Refining a minibinder against a DUF4406 domain protein

The target is a DUF4406 domain-containing protein from a Thermoplasmata archaeon: MRKVYIAGPMTGKYDFNYPAFDRLSKEWEDRGWAVINPANSFNRNQGLTHEEYIRAAIHLILQADALALMVGWEDSKGAKLEAAIAQTLGLPVYQAENCRPIVMDDSRLDIRAIA

The starting binder is a 94-residue minibinder: SAKKKIKRLLRLIKALLKLGKGGDGKIDVDAIVAVAFEFVVRHGFSKSEMKKLMKNIEKLFEKHAKTPEQKKQKKELRKEIKKKFKKRIKKAKQ

Predicted structure:
């Protein structure tokens, strides 16, 4: 079964972060994907620093066959890094909310601006 | 081209070096090696390209390893990169 990592705004901007991750996870599961939902992984690890989150996310993304980017990812440093990893590795990238492919190129994401 | 892909990977590794220093001051060697290895697996690099990539990753790490503890991690990084990349080169020849 193919695995998809769901990436989007993670740090505290919206109470919608966790419900949105959970809703999209169910929608992707209904489409036949195994889902890596980082909200589940990090809810149990309260108090993680940004660096600890990034370490965990990297290893989770490496287990995935695709990345699904949520609306608002462009405004999230974490989601942009996750997208940069997928772009660099050549993973298929989808819009999480509609499952449509996204073409990732330098105009959409500049790795130099993330760090 | 392979040059463009390698440049993209090296930019990502540089970002990981800056972000992966953690509260304990350690660099996440395992993450860097895992990303680099998966990149090589997915893109099918030649022996020459792999050797150049290994050298460039070590140079980037050397530039960013400042503390004695981080400098000790350079040996760990070198060992893991050589182990994984040499194993990959052997399999590609079979």
């Amino acid at each position: 079964m193919r695995k998809v990592y769901i990436a989007g705004p993670m740090t505290g901007k919206y109470d919608f972060n966790y419900p949105a991750f959970d809703r999209l996870s169910k929608e992707w599961e209904d489409r036949g994907w195994a889902v890596i939902n980082p909200a589940n992984s990090f809810n149990r690890n309260q108090g993680l620093t940004h660096e600890e989150y990034i370490r965990a996310a990297i290893h989770l993304i490496l287990q995935a066959d695709a990345l699904a980017l949520m609306v608002g990812w462009e405004d999230s440093k974490g989601a942009k890094l996750e997208a940069a990893i997928a772009q660099t590795l050549g993973l298929p990238v989808y819009q999480a909310e509609n499952c449509r492919p996204i073409v990732m190129d330098d105009s959409r994401l500049d790795i130099r601006a993330i760090a | 081209s392979a040059k463009k892909k390698i440049k993209r990977l090296l930019r990502l590794i540089k970002a990981l070096l800056k972000l992966g220093k953690g509260g304990d001051g350690k660099i996440d060697v395992d993450a860097i090696v895992a990303v680099a290895f998966e990149f090589v697996v997915r893109h099918g690099f030649s022996k020459s390209e792999m050797k150049k990539l290994m050298k460039n990753i070590e140079k980037l790490f050397e530039k960013h390893a400042k503390t004695p503890e981080q400098k000790k991690q350079k040996k760990e990084l070198r060992k893991e990169i050589k182990k994984k990349f040499k194993k990959r080169i052997k399999k590609a020849k079979q």

The site is mostly helical. The target presents a hydrophobic surface of I54, I58, L62, L81, A84, I85, L89 and I111, bordered by polar and charged residues such as E51, R55, H59, Q87, T88 and D106. The binder meets it with its first two helices and the loop between them. All structures and outcomes here come from computational prediction, and no binding has been measured. Each round makes replacements in the reference, the best binder so far, and is compared with it.

The first round changes K to R at position 4, R to K at 8, K to E at 18 and D to E at 28. Binder K4 grazes target D106, while R8 forms a salt bridge with D106, hydrogen bonds to Q87 and lies against T88 and I111. K18 touches target A115, and D28 target R55. Predicted binding is unchanged. K8 keeps only T88, R4 has no steady partner, and both glutamates keep the old contacts. Binder D30 gains bonds to target R55 and H59, which may offset the losses.

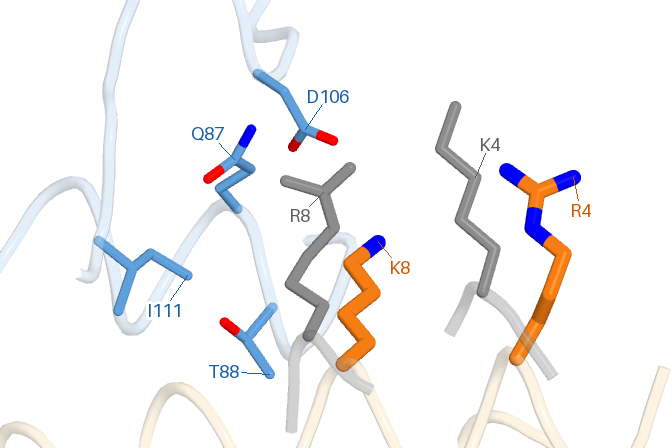
R to K at 8 and K to R at 4 with target Q87, T88, D106 and I111, showing old side chains in gray, new ones in orange and target residues in blue. Each close-up shows one of several predicted models, with close polar atoms joined by dashes; the description keeps to bonds found in a majority of the models.

Next comes L to V at position 10, a first-helix residue with no steady target contact. The variant ranks about the same. Valine makes no contact either, so the side chain probably matters little to the interface.

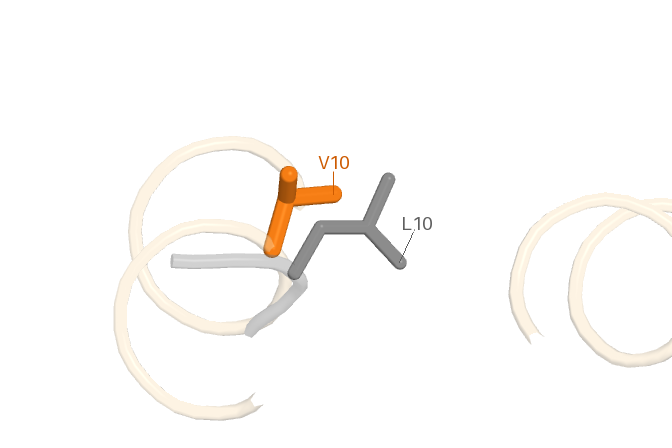
L to V at 10, with no target residue near enough to draw.

Round three combines L to Y at position 9, A to L at 15, D to H at 30 and F to W at 39. Binder L9 and F39 rest on target T88, while A15 brushes target A115 and D30 target H59. Predicted binding is much weaker. L15 reaches target I54 and A115, but H30 has no partner and both new aromatics only skim T88. Extra bulk around T88 may be the trouble, though no single replacement can be blamed.

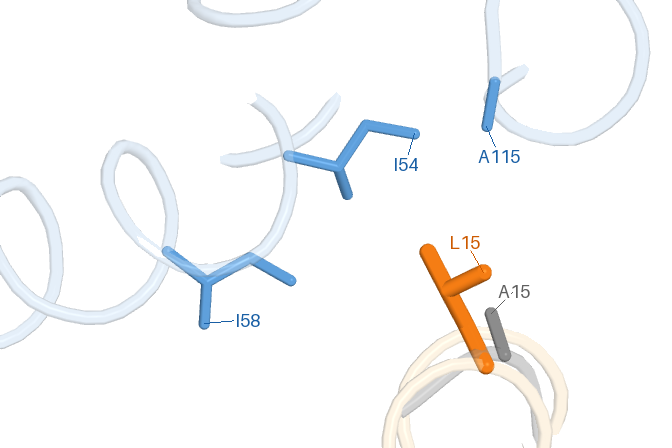
A to L at 15 with target I54, I58 and A115, the old binder laid onto the new pose.

Round four changes L to K at position 12, where the leucine sits against target I85 and T88. This is predicted to impair binding severely, and no reliable pose emerges. The likely cause is the cost of burying a charge against a largely nonpolar surface.

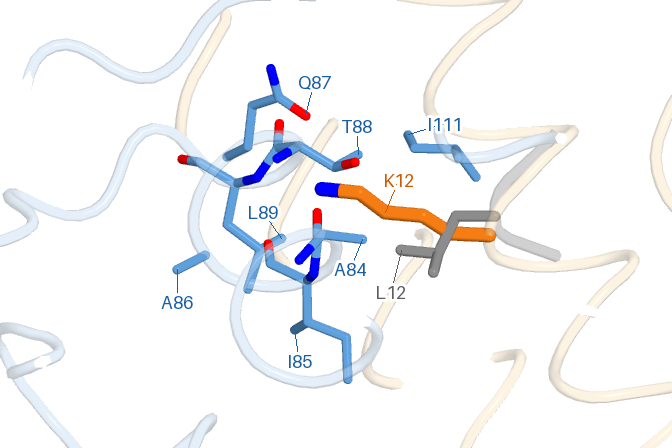
L to K at 12 with target A84 through L89 and I111, the variant laid onto the earlier pose.

In round five, F to A at position 39 removes a second-helix ring that leans on target T88. The design ranks better and becomes the reference. Alanine only brushes target L89, but binder R42 and H43 now hydrogen bond to the backbone of target A64 and T88, respectively. Removing the ring plausibly lets the helix settle more favorably.

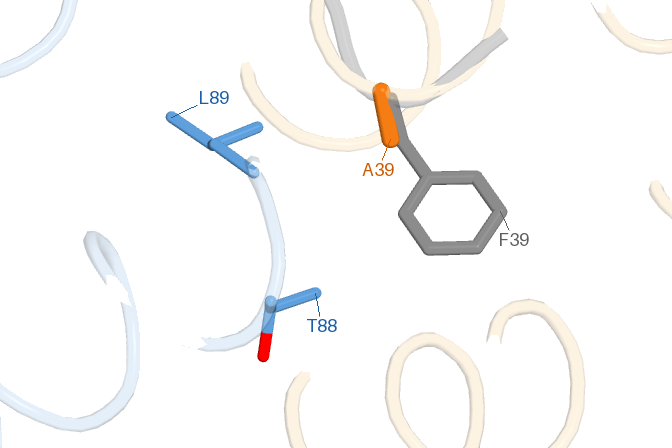
F to A at 39 with target T88 and L89.

Round six tries R to F at position 8, where the arginine pairs with target D106 and contacts Q87, T88 and I111. Predicted binding is sharply reduced. The ring keeps those last contacts and adds target A84, but cannot form the salt bridge. Since the variant with lysine lost that bridge without penalty, a rigid, nonpolar ring may itself fit this partly polar edge badly.

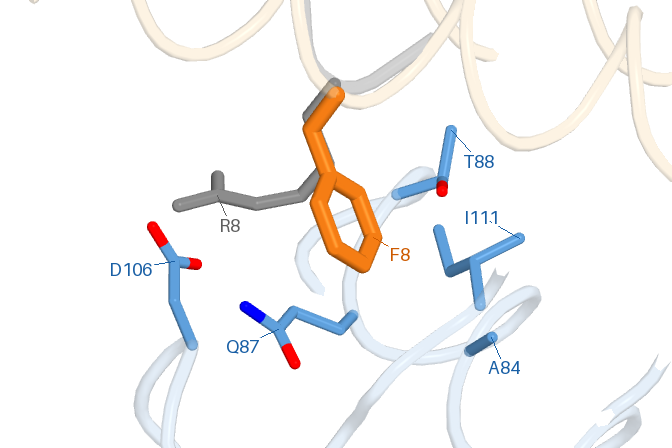
R to F at 8 with target A84, Q87, T88, D106 and I111.

Round seven is A to K at position 15, which lightly touches target I111 and A115. The ranking holds level. The lysine lies along target I114 and hydrogen bonds to its backbone, while binder K18 loses target A115, perhaps an even trade.

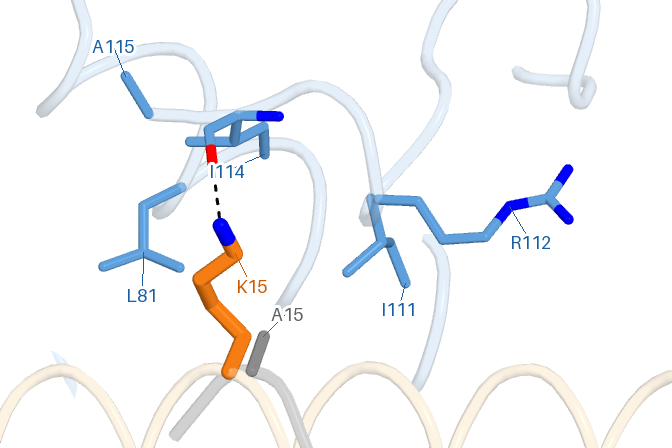
A to K at 15 with target L81, I111, R112, I114 and A115.

Round eight moves to the loop with G to D at position 23, whose backbone hydrogen bonds to target E51. Predicted binding stays about the same. That bond disappears, the aspartate sits near the like-charged target E52, and binder R8 loses its salt bridge. The contacts do not explain why this costs so little.

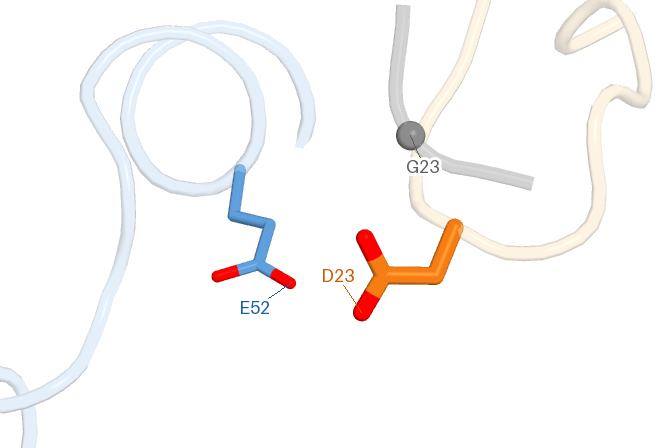
G to D at 23 with target E52, the old binder laid onto the new pose.

Round nine changes I to F at position 27, a loop residue without a steady target partner. There is no real change in predicted binding, presumably because the ring finds no partner either.

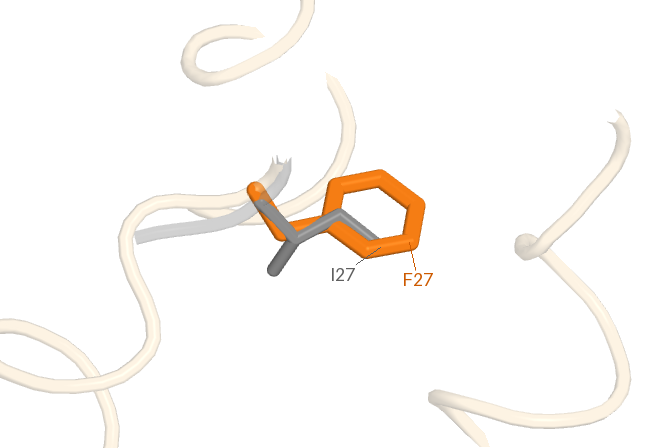
I to F at 27, with no target residue within drawing range.

Round ten brings L to V at position 12, I to F at 27, D to I at 28 and V to Y at 35. Binder L12 contacts target I85 and T88, I27 has no steady contact, D28 pairs with target R55, and V35 barely reaches target I58, L62 and L89. Predicted binding is improved, and this becomes the reference. V12 now meets target A84 and I111, and I28 lies against target E51 and R55. Y35 covers target I85 and L89 and hydrogen bonds to T88, as suits a ring tipped with a hydroxyl. The smaller valine may leave room for it, but the credit belongs to the set. F27, neutral on its own, still makes no contact.

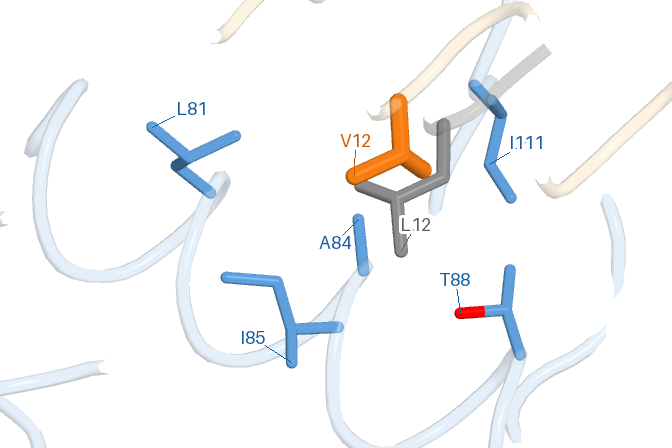
L to V at 12 with target L81, A84, I85, T88 and I111.

Round eleven changes R to V at position 11, K to M at 21, Y to L at 35 and R to L at 42. Binder R11 rests on target I111 and R112, K21 grazes target E51, Y35 spans target I85, T88 and L89, and R42 lies on target L89 and L91. The variant ranks far worse. V11 keeps only I111, L35 and L42 keep only L89, and M21 has no partner. The shorter side chains probably cover too little of the site.

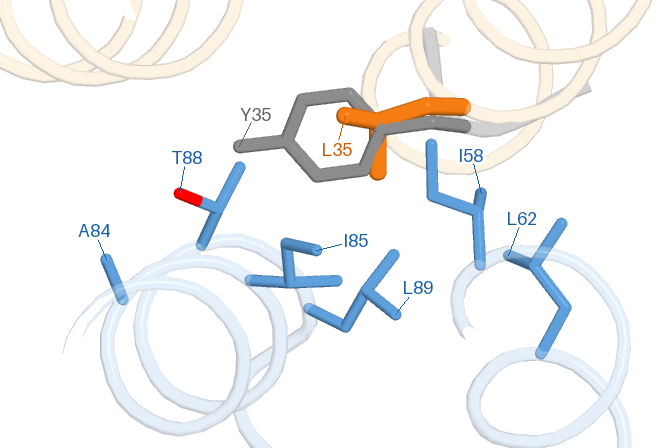
Y to L at 35 with target I58, L62, A84, I85, T88 and L89.

Round twelve makes R to H at position 8, L to W at 16, G to H at 23 and Y to I at 35. Binder R8 engages target Q87, D106 and I111, L16 sits on target I58 and L81, G23 bonds to target E51, and Y35 is as before. Predicted binding falls steeply. H8 hydrogen bonds to Q87 and T88 but loses D106, H23 loses E51, and I35 keeps only I85. W16 spreads onto target I54 and I85, yet its bulk, or the missing tyrosine, may outweigh that gain.

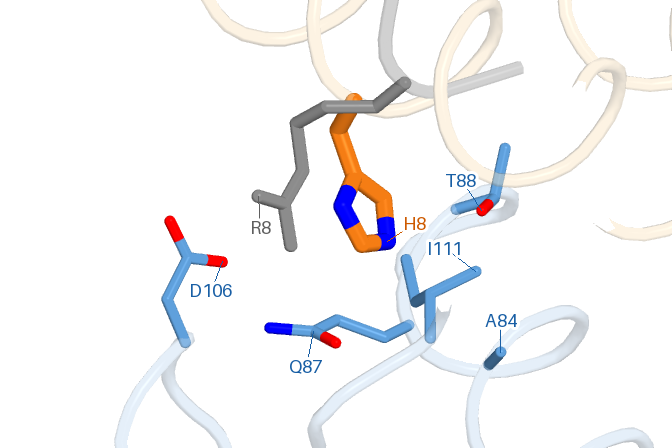
R to H at 8 with target A84, Q87, T88, D106 and I111.

Round thirteen is R to K at position 78, in the fourth helix and clear of the target. Predicted binding is unaffected, as one might expect when lysine keeps the charge and also makes no contact.

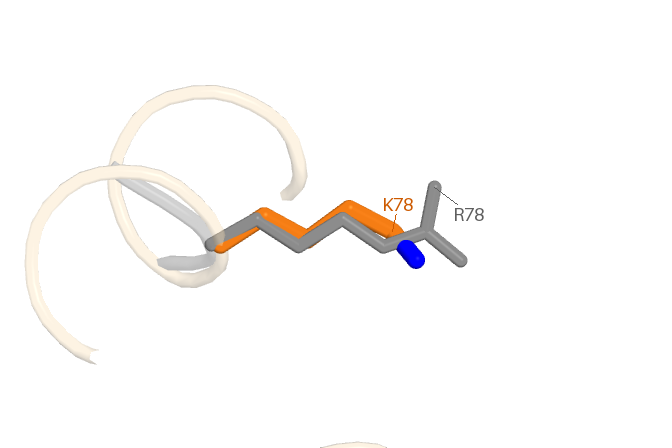
R to K at 78, with no target residue close enough to appear.

Round fourteen changes L to V at position 19, where leucine touches target I54 and L81. The two designs rank alike. Valine keeps I54 and trades L81 for target H50 and E51, suggesting that either aliphatic residue serves.

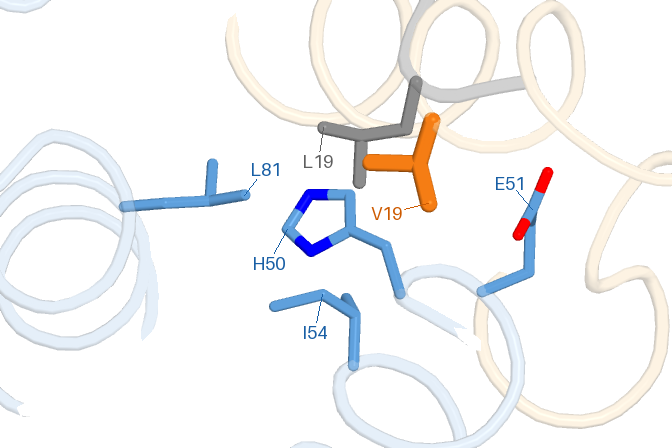
L to V at 19 with target H50, E51, I54 and L81.

Round fifteen combines D to N at position 30, Y to L at 35, H to N at 43 and A to T at 92. Binder D30 forms a salt bridge with target R55 and a hydrogen bond with H59, Y35 and H43 both bond to target T88, and A92 has no contact. Predicted binding is weaker. N43 preserves its bond and T92 stays clear, but N30 only brushes H59, and L35 covers I85 and L89 without bonding to T88. Those lost polar interactions are the likeliest cause.

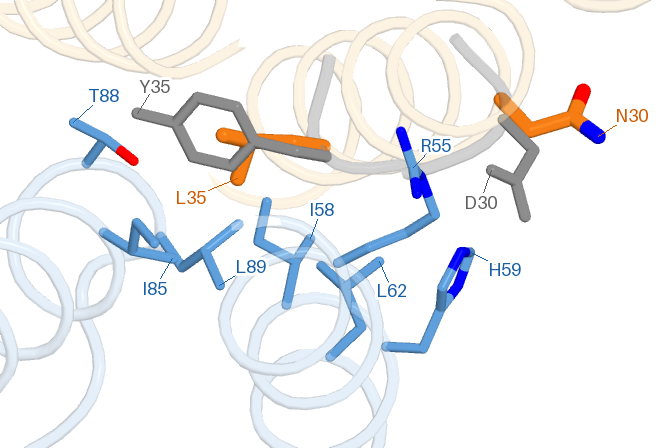
Y to L at 35 and D to N at 30 with target R55, I58, H59, L62, I85, T88 and L89.

Round sixteen makes R to I at position 8, L to F at 9, R to S at 11 and D to K at 30. Binder R8 bonds to target Q87 and D106, L9 skims target T88, R11 lies on target I111 and R112, and D30 holds target R55 and H59. The set is predicted to impair binding. I8 and F9 lean on T88, and I8 and S11 touch I111, but the polar bonds from 8 and 30 are gone. K30 has no partner, possibly because R55 repels it.

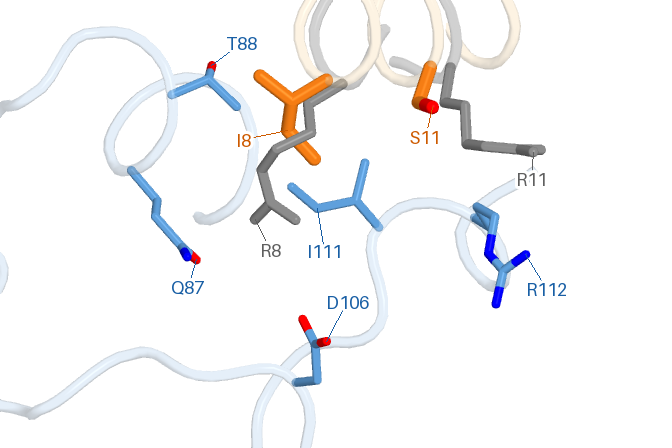
R to I at 8 and R to S at 11 with target Q87, T88, D106, I111 and R112.

The best design is the one from round ten, with V12, F27, I28 and Y35 added to A39. It ranks far better than the start, and its interface is predicted with confidence: SAKKKIKRLLRVIKALLKLGKGGDGKFIVDAIVAYAFEAVVRHGFSKSEMKKLMKNIEKLFEKHAKTPEQKKQKKELRKEIKKKFKKRIKKAKQ

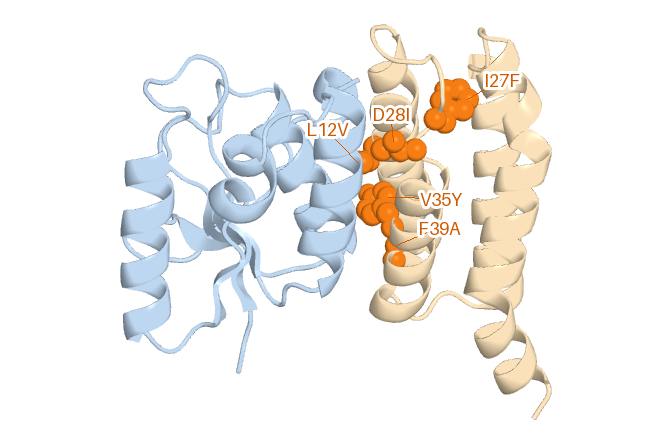
The final complex, with the target pale blue, the binder pale orange and side chains that differ from the start as orange spheres.

For this target, the predictions favor aliphatic residues at binder positions 12, 16 and 19, over the hydrophobic surface running from target I54 and I58 to L81, A84 and I111. On the second helix they favor a small residue at 39, tyrosine at 35 to span target I85, T88 and L89, and aspartate at 30 facing target R55 and H59, though the evidence for the last two comes from combined replacements. Arginine suits position 8 beside target Q87 and D106, with lysine apparently tolerated. Binder R11, I28, E38, R42 and H43 complete the modelled rim, while positions 10, 15, 23, 27 and 78 accept the single replacements tried. The clearest things to avoid are a positive charge at 12 and phenylalanine at 8 or 39.